# A nanobody interface on bacterial RidA

A phenylalanine on a helix of the bacterial enamine deaminase RidA stood at the center of the site, between a partly hydrophobic loop and a run of charged residues. The starting nanobody reached it with all three CDRs. All structures and binding effects described here were computed, and none was measured in a laboratory.

Target sequence: MSISEVYSKKLNTPLGVFSQAIKVTDPKELLFVSGLTSRAPSGEVVGVGDVKVQTETILENMKSILEEAGGSLADIVKLTVFIRDMEQFDDIHEVRKRYFSAPLPASSMFEVSRLVDKELLIEIEAIAAIGQSGR

Starting nanobody: QVQLVESGGGLVQPGGSLRLSCAASRSISGVLIVGWYRQAPGKERESVASHFLKSLTEYADSVKGRFTISRDNAKNTVYLQMNSLKPEDTAVYYCTTQNYGGQFGSWGQGTQVTVSS

Computed backbone of the complex, before any changes:
Amino acid sequence: MSISEVYSKKLNTPLGVFSQAIKVTDPKELLFVSGLTSRAPSGEVVGVGDVKVQTETILENMKSILEEAGGSLADIVKLTVFIRDMEQFDDIHEVRKRYFSAPLPASSMFEVSRLVDKELLIEIEAIAAIGQSGR
Amino acid sequence: QVQLVESGGGLVQPGGSLRLSCAASRSISGVLIVGWYRQAPGKERESVASHFLKSLTEYADSVKGRFTISRDNAKNTVYLQMNSLKPEDTAVYYCTTQNYGGQFGSWGQGTQVTVSS
């Protein structure tokens, strides 16, 4: 399995925490991670009013799911990020930069009118490619 | 379409300073990321500095502490203050604006910076 960036010089080079595209060759498994929100195991919202804490909580929970599947955040090839307020972009970017390194996942970010709980500021879903060598 | 025009380049001695300007034809208020790239002859274009929606900034390691990016939304202008210039900073400098969501922004024709010993 290989994961590589596809880049066109005819497009602007991304400055955000994402790649223009990610190509996956011969993945053994694809993992589809449900949209995660900032919740403790109790179901309580973590970081009410604090988008940085909510983003951190989501990414730590995502890391835990990937570990159970035999992978890591480096195996994420696509993120979709739903946010309540685009004015919080800087804070979300700053956190995401701490959790990802090249090749960065492909990514979309959307401002939405609501998430399922009024205290939730951000939700992130992901697709990961998990590779295993040999038998 | 946003048109971007860079200016302020020139010839400068090592250790000198330049301030680059990038004038935008439309409002940059609400633009998620503005930034500067540079390209030396025969080299890949590289990101130099980024300014995000509010006040967050990021820099390439090679320029950190020497370059400062800023934006003035009222003037629709992005700046790059370049201090302690080195011959390795010689390049054409381009400014850019970027959106998220699969769209990529624009960049201008560039302004030449030459640092000669």
């Amino acid at each position: 399995m290989s994961i590589s960036e596809v880049y066109s010089k005819k497009l602007n080079t991304p400055l955000g925490v994402f790649s223009q595209a990610i190509k996956v060759t011969d993945p053994k498994e694809l993992l589809f991670v449900s949209g995660l929100t900032s919740r403790a195991p109790s179901g309580e919202v973590v970081g009410v009013g604090d988008v940085k804490v909510q983003t951190e909580t989501i990414l730590e929970n995502m890391k835990s799911i990937l570990e159970e599947a035999g992978g890591s955040l480096a195996d994420i090839v696509k993120l979709t990020v739903f946010i309540r307020d685009m004015e919080q972009f800087d804070d979300i970017h700053e956190v995401r930069k701490r959790y990802f390194s090249a090749p960065l996942p492909a990514s979309s970010m959307f401002e939405v009118s609501r998430l399922v709980d009024k205290e939730l500021l951000i939700e992130i879903e992901a697709i990961a490619a998990i590779g295993q060598s040999g038998r | 379409q946003v048109q971007l025009v860079e200016s302020g380049g020139g010839l400068v001695q090592p250790g000198g300073s330049l301030r680059l300007s990038c004038a935008a034809s439309r409002s940059i208020s609400g633009v998620l990321i503005v930034g500067w790239y540079r390209q030396a002859p025969g080299k890949e274009r590289e990101s130099v500095a980024s300014h995000f929606l509010k006040s967050l900034t990021e820099y390439a390691d090679s320029v950190k502490g020497r370059f400062t990016i800023s934006r003035d939304n009222a003037k629709n202008t992005v700046y790059l203050q370049m201090n302690s210039l080195k011959p390795e900073d010689t390049a054409v400098y381009y400014c850019t604006t970027q959106n998220y969501g699969g769209q990529f922004g624009s960049w201008g024709q560039g302004t030449q910076v030459t640092v000669s010993s």

Numbering is sequential along each chain and follows no antibody scheme. That phenylalanine, the target's Phe89, was surrounded by binder Leu32, Ile33, Phe52, Leu53 and Tyr100. The CDR2 backbone hydrogen-bonded to target Asp90, while CDR3 and part of the framework covered the target's N-terminal loop. Each step made several swaps in the nanobody and was compared with the working design, the best up to that point.

## CDR3 and the surface around target Phe18

Step 1 paired Gly101→Ser with Phe104→Ser in CDR3, and predicted affinity was essentially unchanged. Phe104 had rested against the target's Leu11, Phe18 and Gln20, whereas serine made no lasting contact. Position 101 only grazed target Met109 in either form. Binder Tyr100 gained a hydrogen bond to target Arg96, which may have offset the loss. The starting sequence remained the working design.

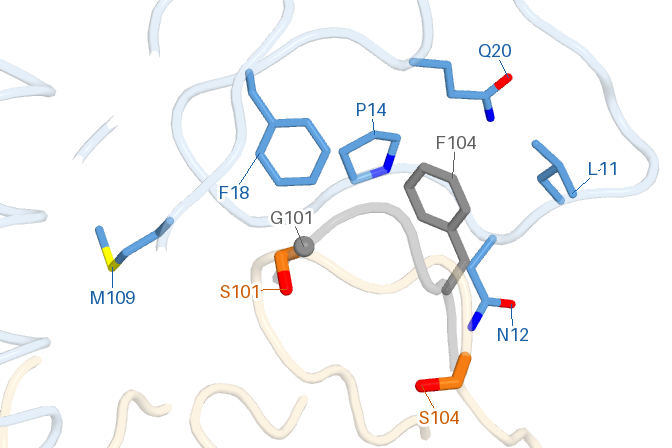
Phe104→Ser and Gly101→Ser near target Leu11, Phe18, Gln20 and Met109, with old side chains in gray, new ones in orange and target residues in blue. Dashes in these pictures mark polar contacts in a single prediction; the description keeps to bonds found in a majority of the models.

In step 2, Tyr100→Met and Phe104→Ser also came out level in the prediction and were not kept. Tyr100 had lain against the target's Gly16, Phe18, Phe89 and Met109 and hydrogen-bonded to its Val17 backbone. Methionine held none of these contacts, and Ser104 merely brushed target Asn12. The contacts did not explain why so much could be lost without cost.

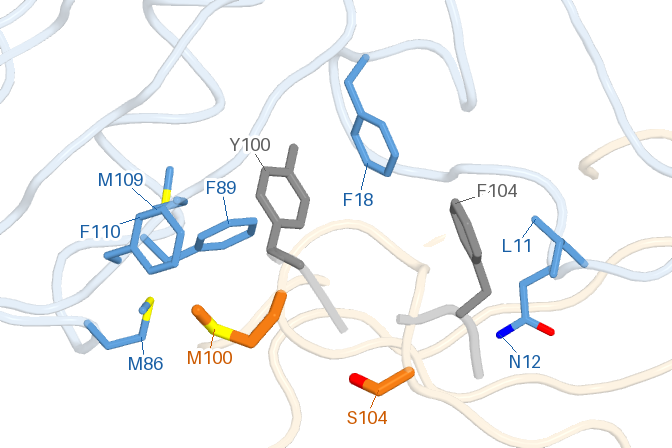
Tyr100→Met and Phe104→Ser beside target Leu11, Phe18, Phe89 and Met109.

## CDR1, CDR2 and the target helix

Step 3 combined Leu32→Val, Ser50→Gly, Leu53→Glu and Thr96→Ser, and predicted affinity decreased. No reliable binding arrangement emerged. Leu32 in CDR1 had covered the target's Met86 and Phe89, and Leu53 in CDR2 its Glu87 and Phe89. Shortening the first and placing an acid near target Glu87 and Asp90 were plausible causes. Binder Thr96 had also hydrogen-bonded to target Asn12, so no single swap could be blamed.

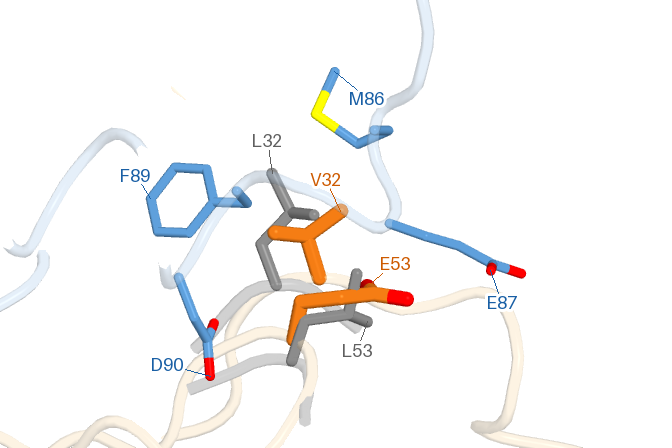
Leu53→Glu and Leu32→Val near target Met86, Glu87, Phe89 and Asp90.

Ser55→Tyr and Tyr100→Met, in step 4, were computed to be neutral and were set aside. Tyr55 in CDR2 kept the backbone hydrogen bond to target Asp90, leaned against that residue and added a hydrogen bond to target Asp91. This time Met100 contacted the target's Phe18, Phe89 and Met109, a nonpolar surface suited to methionine, but lacked the bond to Val17. Gains and losses may have cancelled.

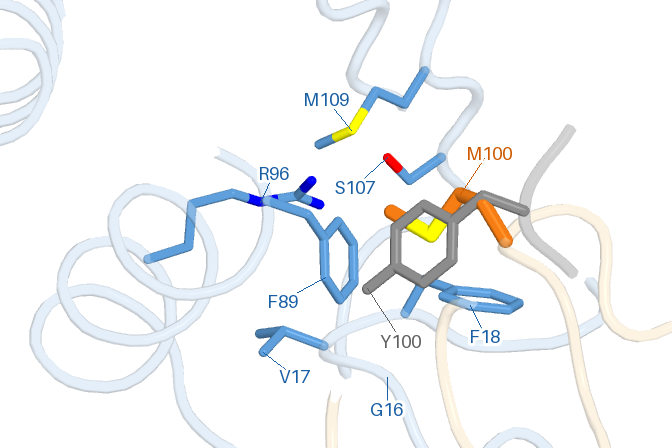
Tyr100→Met among target Val17, Phe18, Phe89 and Met109.

With Leu32→Ser and Leu53→Asp in step 5, predicted affinity decreased sharply, and the nanobody could not be placed with confidence. Both leucines bordering target Phe89 had become small and polar. As in step 3, the likely costs were lost hydrophobic cover and a negative charge beside the target's acids.

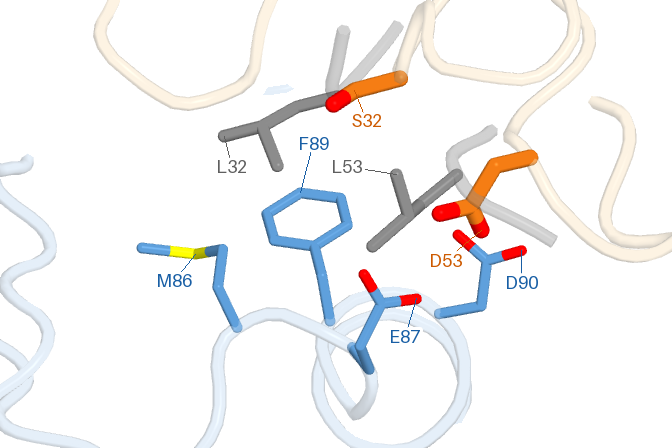
Leu53→Asp and Leu32→Ser beside target Met86, Glu87, Phe89 and Asp90.

Step 6, Phe52→Asn with Gln98→Leu, came out far behind in the prediction and gave no dependable complex. Phe52 in CDR2 had spanned the target's Phe89 and His93, which a small amide would cover poorly. Gln98 in CDR3 had hydrogen-bonded to the backbone of target Thr13 and Leu15, which a leucine side chain cannot do. Either loss could have contributed.

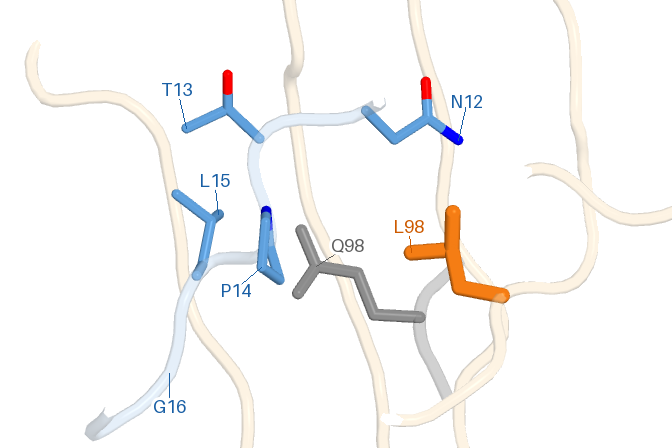
Gln98→Leu next to target Thr13, Pro14 and Leu15.

The step 7 variant, carrying Ser50→Gly and Phe52→Leu, underperformed in silico, again with an uncertain placement. Ser50 in CDR2 had only skimmed target Leu15, making position 52 the likelier cause. Leucine preserved hydrophobicity, so the flat ring may have mattered against target Phe89 and His93, although glycine could also have loosened the binder's strand.

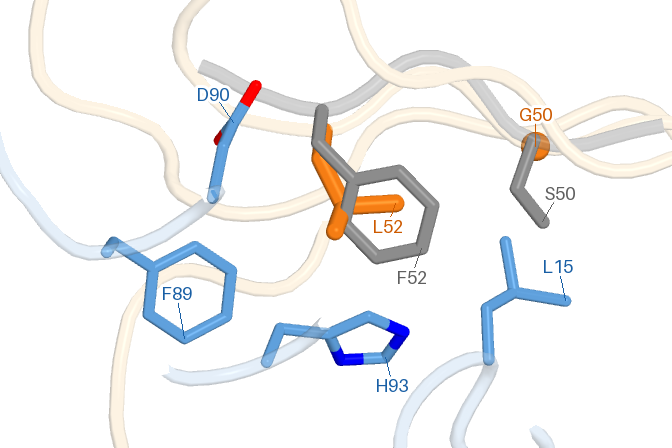
Phe52→Leu and Ser50→Gly near target Leu15, Phe89 and His93.

Step 8 introduced Leu32→Trp, Ser50→Ile, Leu53→Tyr and Tyr100→Asp, a set computed to be strongly unfavorable. The model found no convincing way to dock it. Larger side chains at 32, 50 and 53 may have crowded the interface, while aspartate would have brought a charge to the nonpolar patch of target Phe18, Phe89 and Met109.

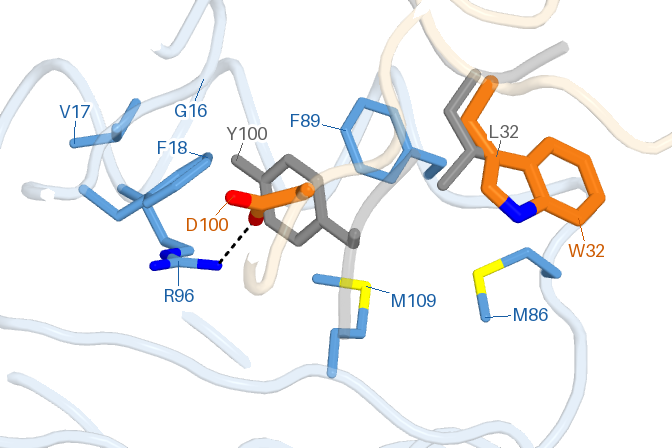
Tyr100→Asp and Leu32→Trp around target Phe18, Met86, Phe89 and Met109.

Predicted affinity decreased in step 9 with the CDR2 swaps Ser50→Arg, Ser55→Thr, Leu56→Ile and Glu58→Gln, and the binding mode was unresolved. Leu56 had lain along the target's Asp90, His93 and Glu94, and Glu58 had formed a salt bridge with its Lys97. Glutamine removed that charge pairing. The β-branched residues at 55 and 56 may also have strained the turn whose backbone held target Asp90.

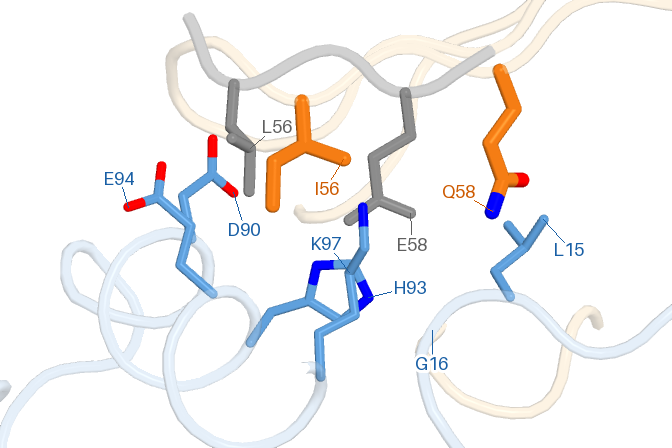
Leu56→Ile and Glu58→Gln along target Asp90, His93, Glu94 and Lys97.

## CDR3 and the target's N-terminal loop

Step 10 made the swaps Gly101→Ser and Gly102→Ala, and predicted affinity increased. Gly102 had made no persistent contact, but the alanine met target Gln20. Ser101 lay just within reach of target Phe18, and binder Tyr100 gained packing and a hydrogen bond with target Arg96. Replacing consecutive glycines may also have steadied CDR3. Ser101 had brought no net gain in step 1, which hinted at a role for Ala102 without isolating it. This variant became the working design.

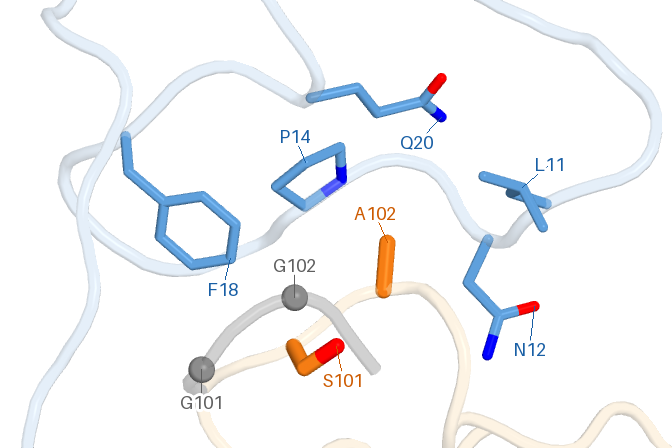
Gly102→Ala and Gly101→Ser near target Phe18 and Gln20, with the old binder superposed on the new pose.

Phe52→Ile and Tyr100→Ile, in step 11, underperformed badly in silico and left no trustworthy pose. Both aromatic rings had contacted target Phe89, and Tyr100 had also hydrogen-bonded to target Val17 and Arg96. Methionine had been tolerated at 100, so the cause more likely lay in isoleucine's shorter, branched shape or in the missing ring at 52.

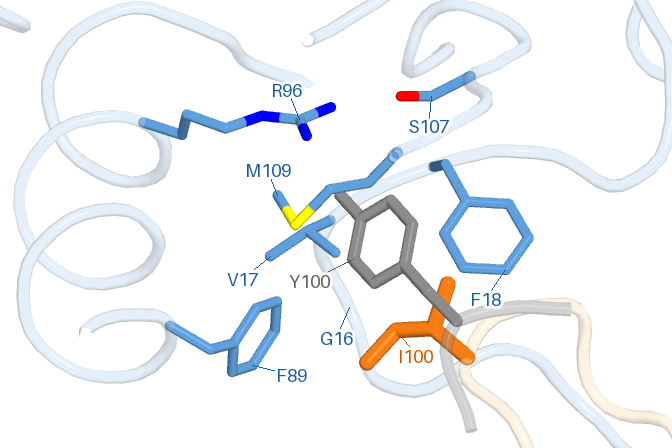
Tyr100→Ile facing target Val17, Phe18, Phe89, Arg96 and Met109.

Step 12 brought together Ser55→Tyr, Tyr100→Met, Gln103→Asn and Phe104→Ser, and came out ahead in the prediction. Tyr55 again added contacts with target Asp90 and Asp91. Met100 covered the target's Phe18, Phe89 and Met109 but gave up the tyrosine's hydrogen bonds. Position 103 stayed at the fringe of target Leu11, and Phe104 had already ceased to make regular contact. Because the first two swaps had been neutral in step 4, the gain may have depended on the altered CDR3 around them. All four were carried forward.

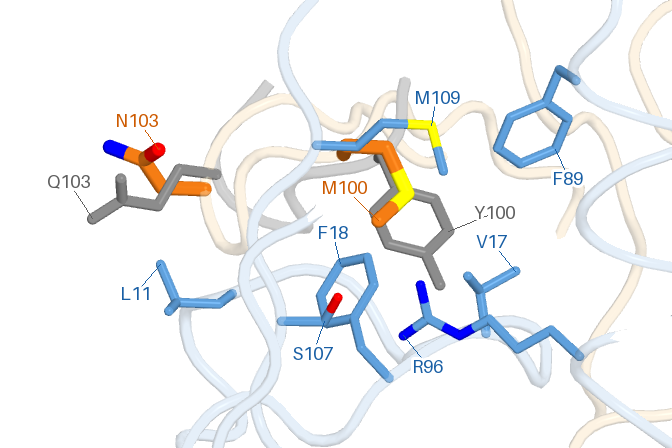
Tyr100→Met and Gln103→Asn near target Leu11, Phe18, Phe89 and Met109.

In step 13, Lys54→Arg and Gln98→Arg were computed to be favorable. Arg54 in CDR2 retained the backbone bond to target Asp90 but lost the lysine's salt bridge to target Glu87. Arg98 stayed against target Pro14 without the glutamine's bonds to the target backbone. Binder Tyr37 and Thr96 now settled against Pro14, and Tyr37 hydrogen-bonded to the backbone of target Leu15, while binder Ile33 and Glu58 lost some contacts. A better fit of the target loop against the binder may explain the gain, since neither arginine added a contact. Both swaps entered the working design.

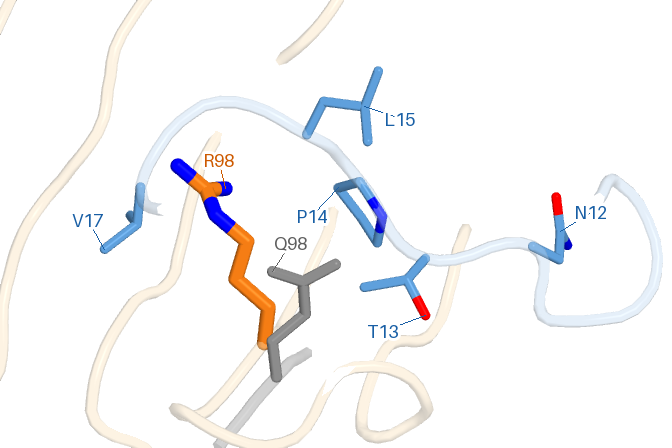
Gln98→Arg beside target Thr13, Pro14 and Leu15.

## The surroundings of target Phe89 and Asp90

Step 14 applied Leu53→Lys and the reversion Arg54→Lys, and predicted affinity decreased steeply, with no credible docking. Lysine at 54 had been compatible with earlier designs, which pointed to position 53. Although opposite in charge to target Glu87, Lys53 was probably a poor substitute for leucine against the ring of target Phe89.

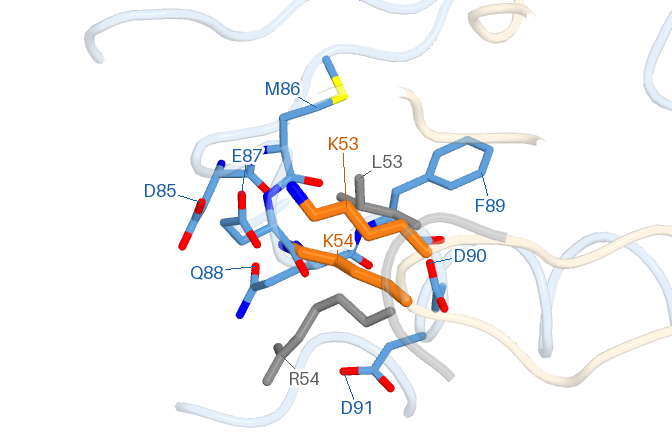
Leu53→Lys and Arg54→Lys near target Glu87, Phe89 and Asp90, with the variant superposed on the earlier design's pose.

Phe52→Ile with Thr57→Lys came out well behind in the prediction in step 15, and the complex was poorly defined. Thr57 in CDR2 had been marginally in contact with target Lys97, so lysine may have introduced repulsion. Every variant lacking Phe52 had fared worse, consistent with a need for its ring against target Phe89 and His93, though it was never swapped alone.

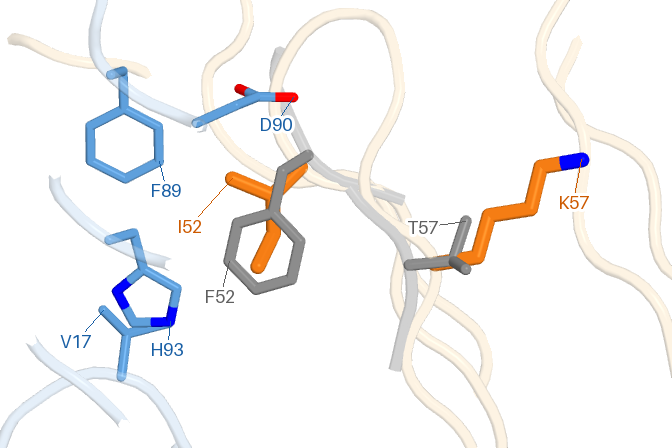
Phe52→Ile and Thr57→Lys near target Phe89 and His93, with the variant overlaid on the earlier design's pose.

Step 16, Ile33→Lys and Ser101→Ile, was computed to be highly unfavorable and produced no firm placement. Ile33 in CDR1 had contacted the target's Val17 and Phe89, nonpolar surroundings in which a charge would probably be costly. Ser101 had only edged target Phe18, and the bulkier isoleucine may have disturbed CDR3.

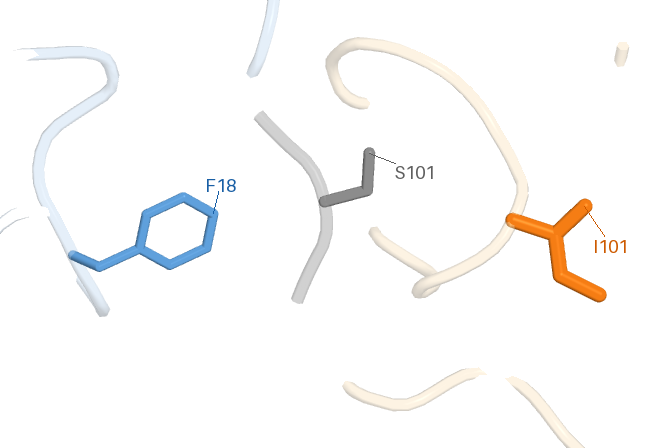
Ser101→Ile next to target Phe18, with the variant placed on the earlier design's pose.

In step 17, Tyr55→Arg and Asn103→Phe underperformed by a wide margin in silico. Tyr55 had lain against target Asp90 and Asp91, with hydrogen bonds to Asp91 and Glu94. Arginine formed salt bridges with the latter two but came close to the like charge of target Lys52. Phe103 gained packing with target Leu11, yet the pose shifted: binder Tyr37 and Thr96 left target Pro14, and Met100 left target Val17. The new contacts apparently did not make up for the repulsion and displacement.

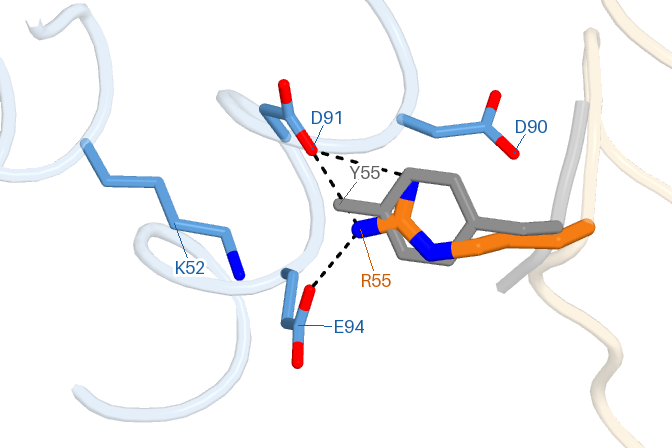
Tyr55→Arg among target Lys52, Asp90, Asp91 and Glu94.

Step 18 combined Leu53→Gly and Glu58→Asp, and predicted affinity decreased greatly. Glycine lost the leucine's packing and the backbone bond to target Asp90, keeping only faint contact with Phe89 and Asp90. The shorter Asp58 no longer formed the salt bridge to target Lys97, and binder Met100 slipped off target Met109. Side-chain reach seemed to matter, though the two swaps were not separated.

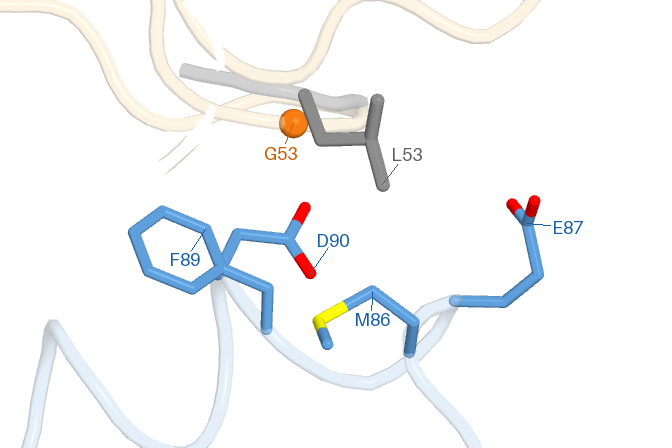
Leu53→Gly beside target Glu87, Phe89 and Asp90.

## The complete interface

The step 13 design was the best overall. It far outperformed the start in silico and had a confidently predicted interface. It carried Lys54→Arg, Ser55→Tyr, Gln98→Arg, Tyr100→Met, Gly101→Ser, Gly102→Ala, Gln103→Asn and Phe104→Ser.

Final nanobody: QVQLVESGGGLVQPGGSLRLSCAASRSISGVLIVGWYRQAPGKERESVASHFLRYLTEYADSVKGRFTISRDNAKNTVYLQMNSLKPEDTAVYYCTTRNMSANSGSWGQGTQVTVSS

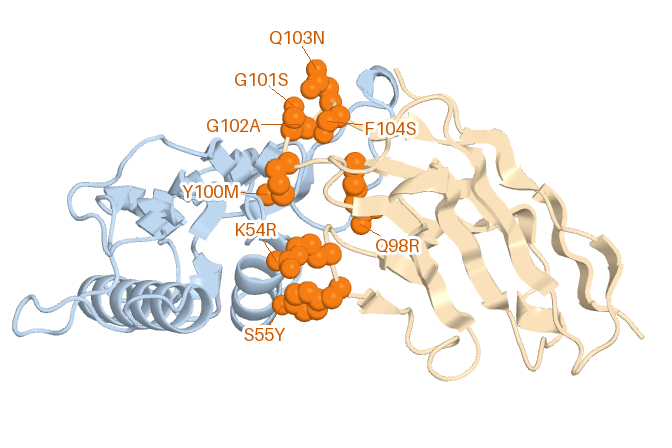
The final complex, with the target in pale blue, the binder in pale orange and side chains that differ from the start as orange spheres.

The predictions favored hydrophobic cover for target Phe89: leucine at binder positions 32 and 53, isoleucine at 33, an aromatic ring at 52, and methionine or tyrosine at 100. Along the target helix, they favored an intact CDR2 turn at 53–56 hydrogen-bonding to Asp90, a neutral tyrosine at 55, and a glutamate at 58 long enough to reach Lys97. At the target's N-terminal loop, they favored binder Tyr37, Thr96, Arg98 and Trp107 around Pro14, with small residues at 101 and 102 and no need for a ring at 104.

Variants that put charged or smaller residues into the cover around target Phe89, crowded it, or placed a positive charge near target Lys52 were disfavored. Since swaps always came in groups, these preferences remained inferences from the predictions.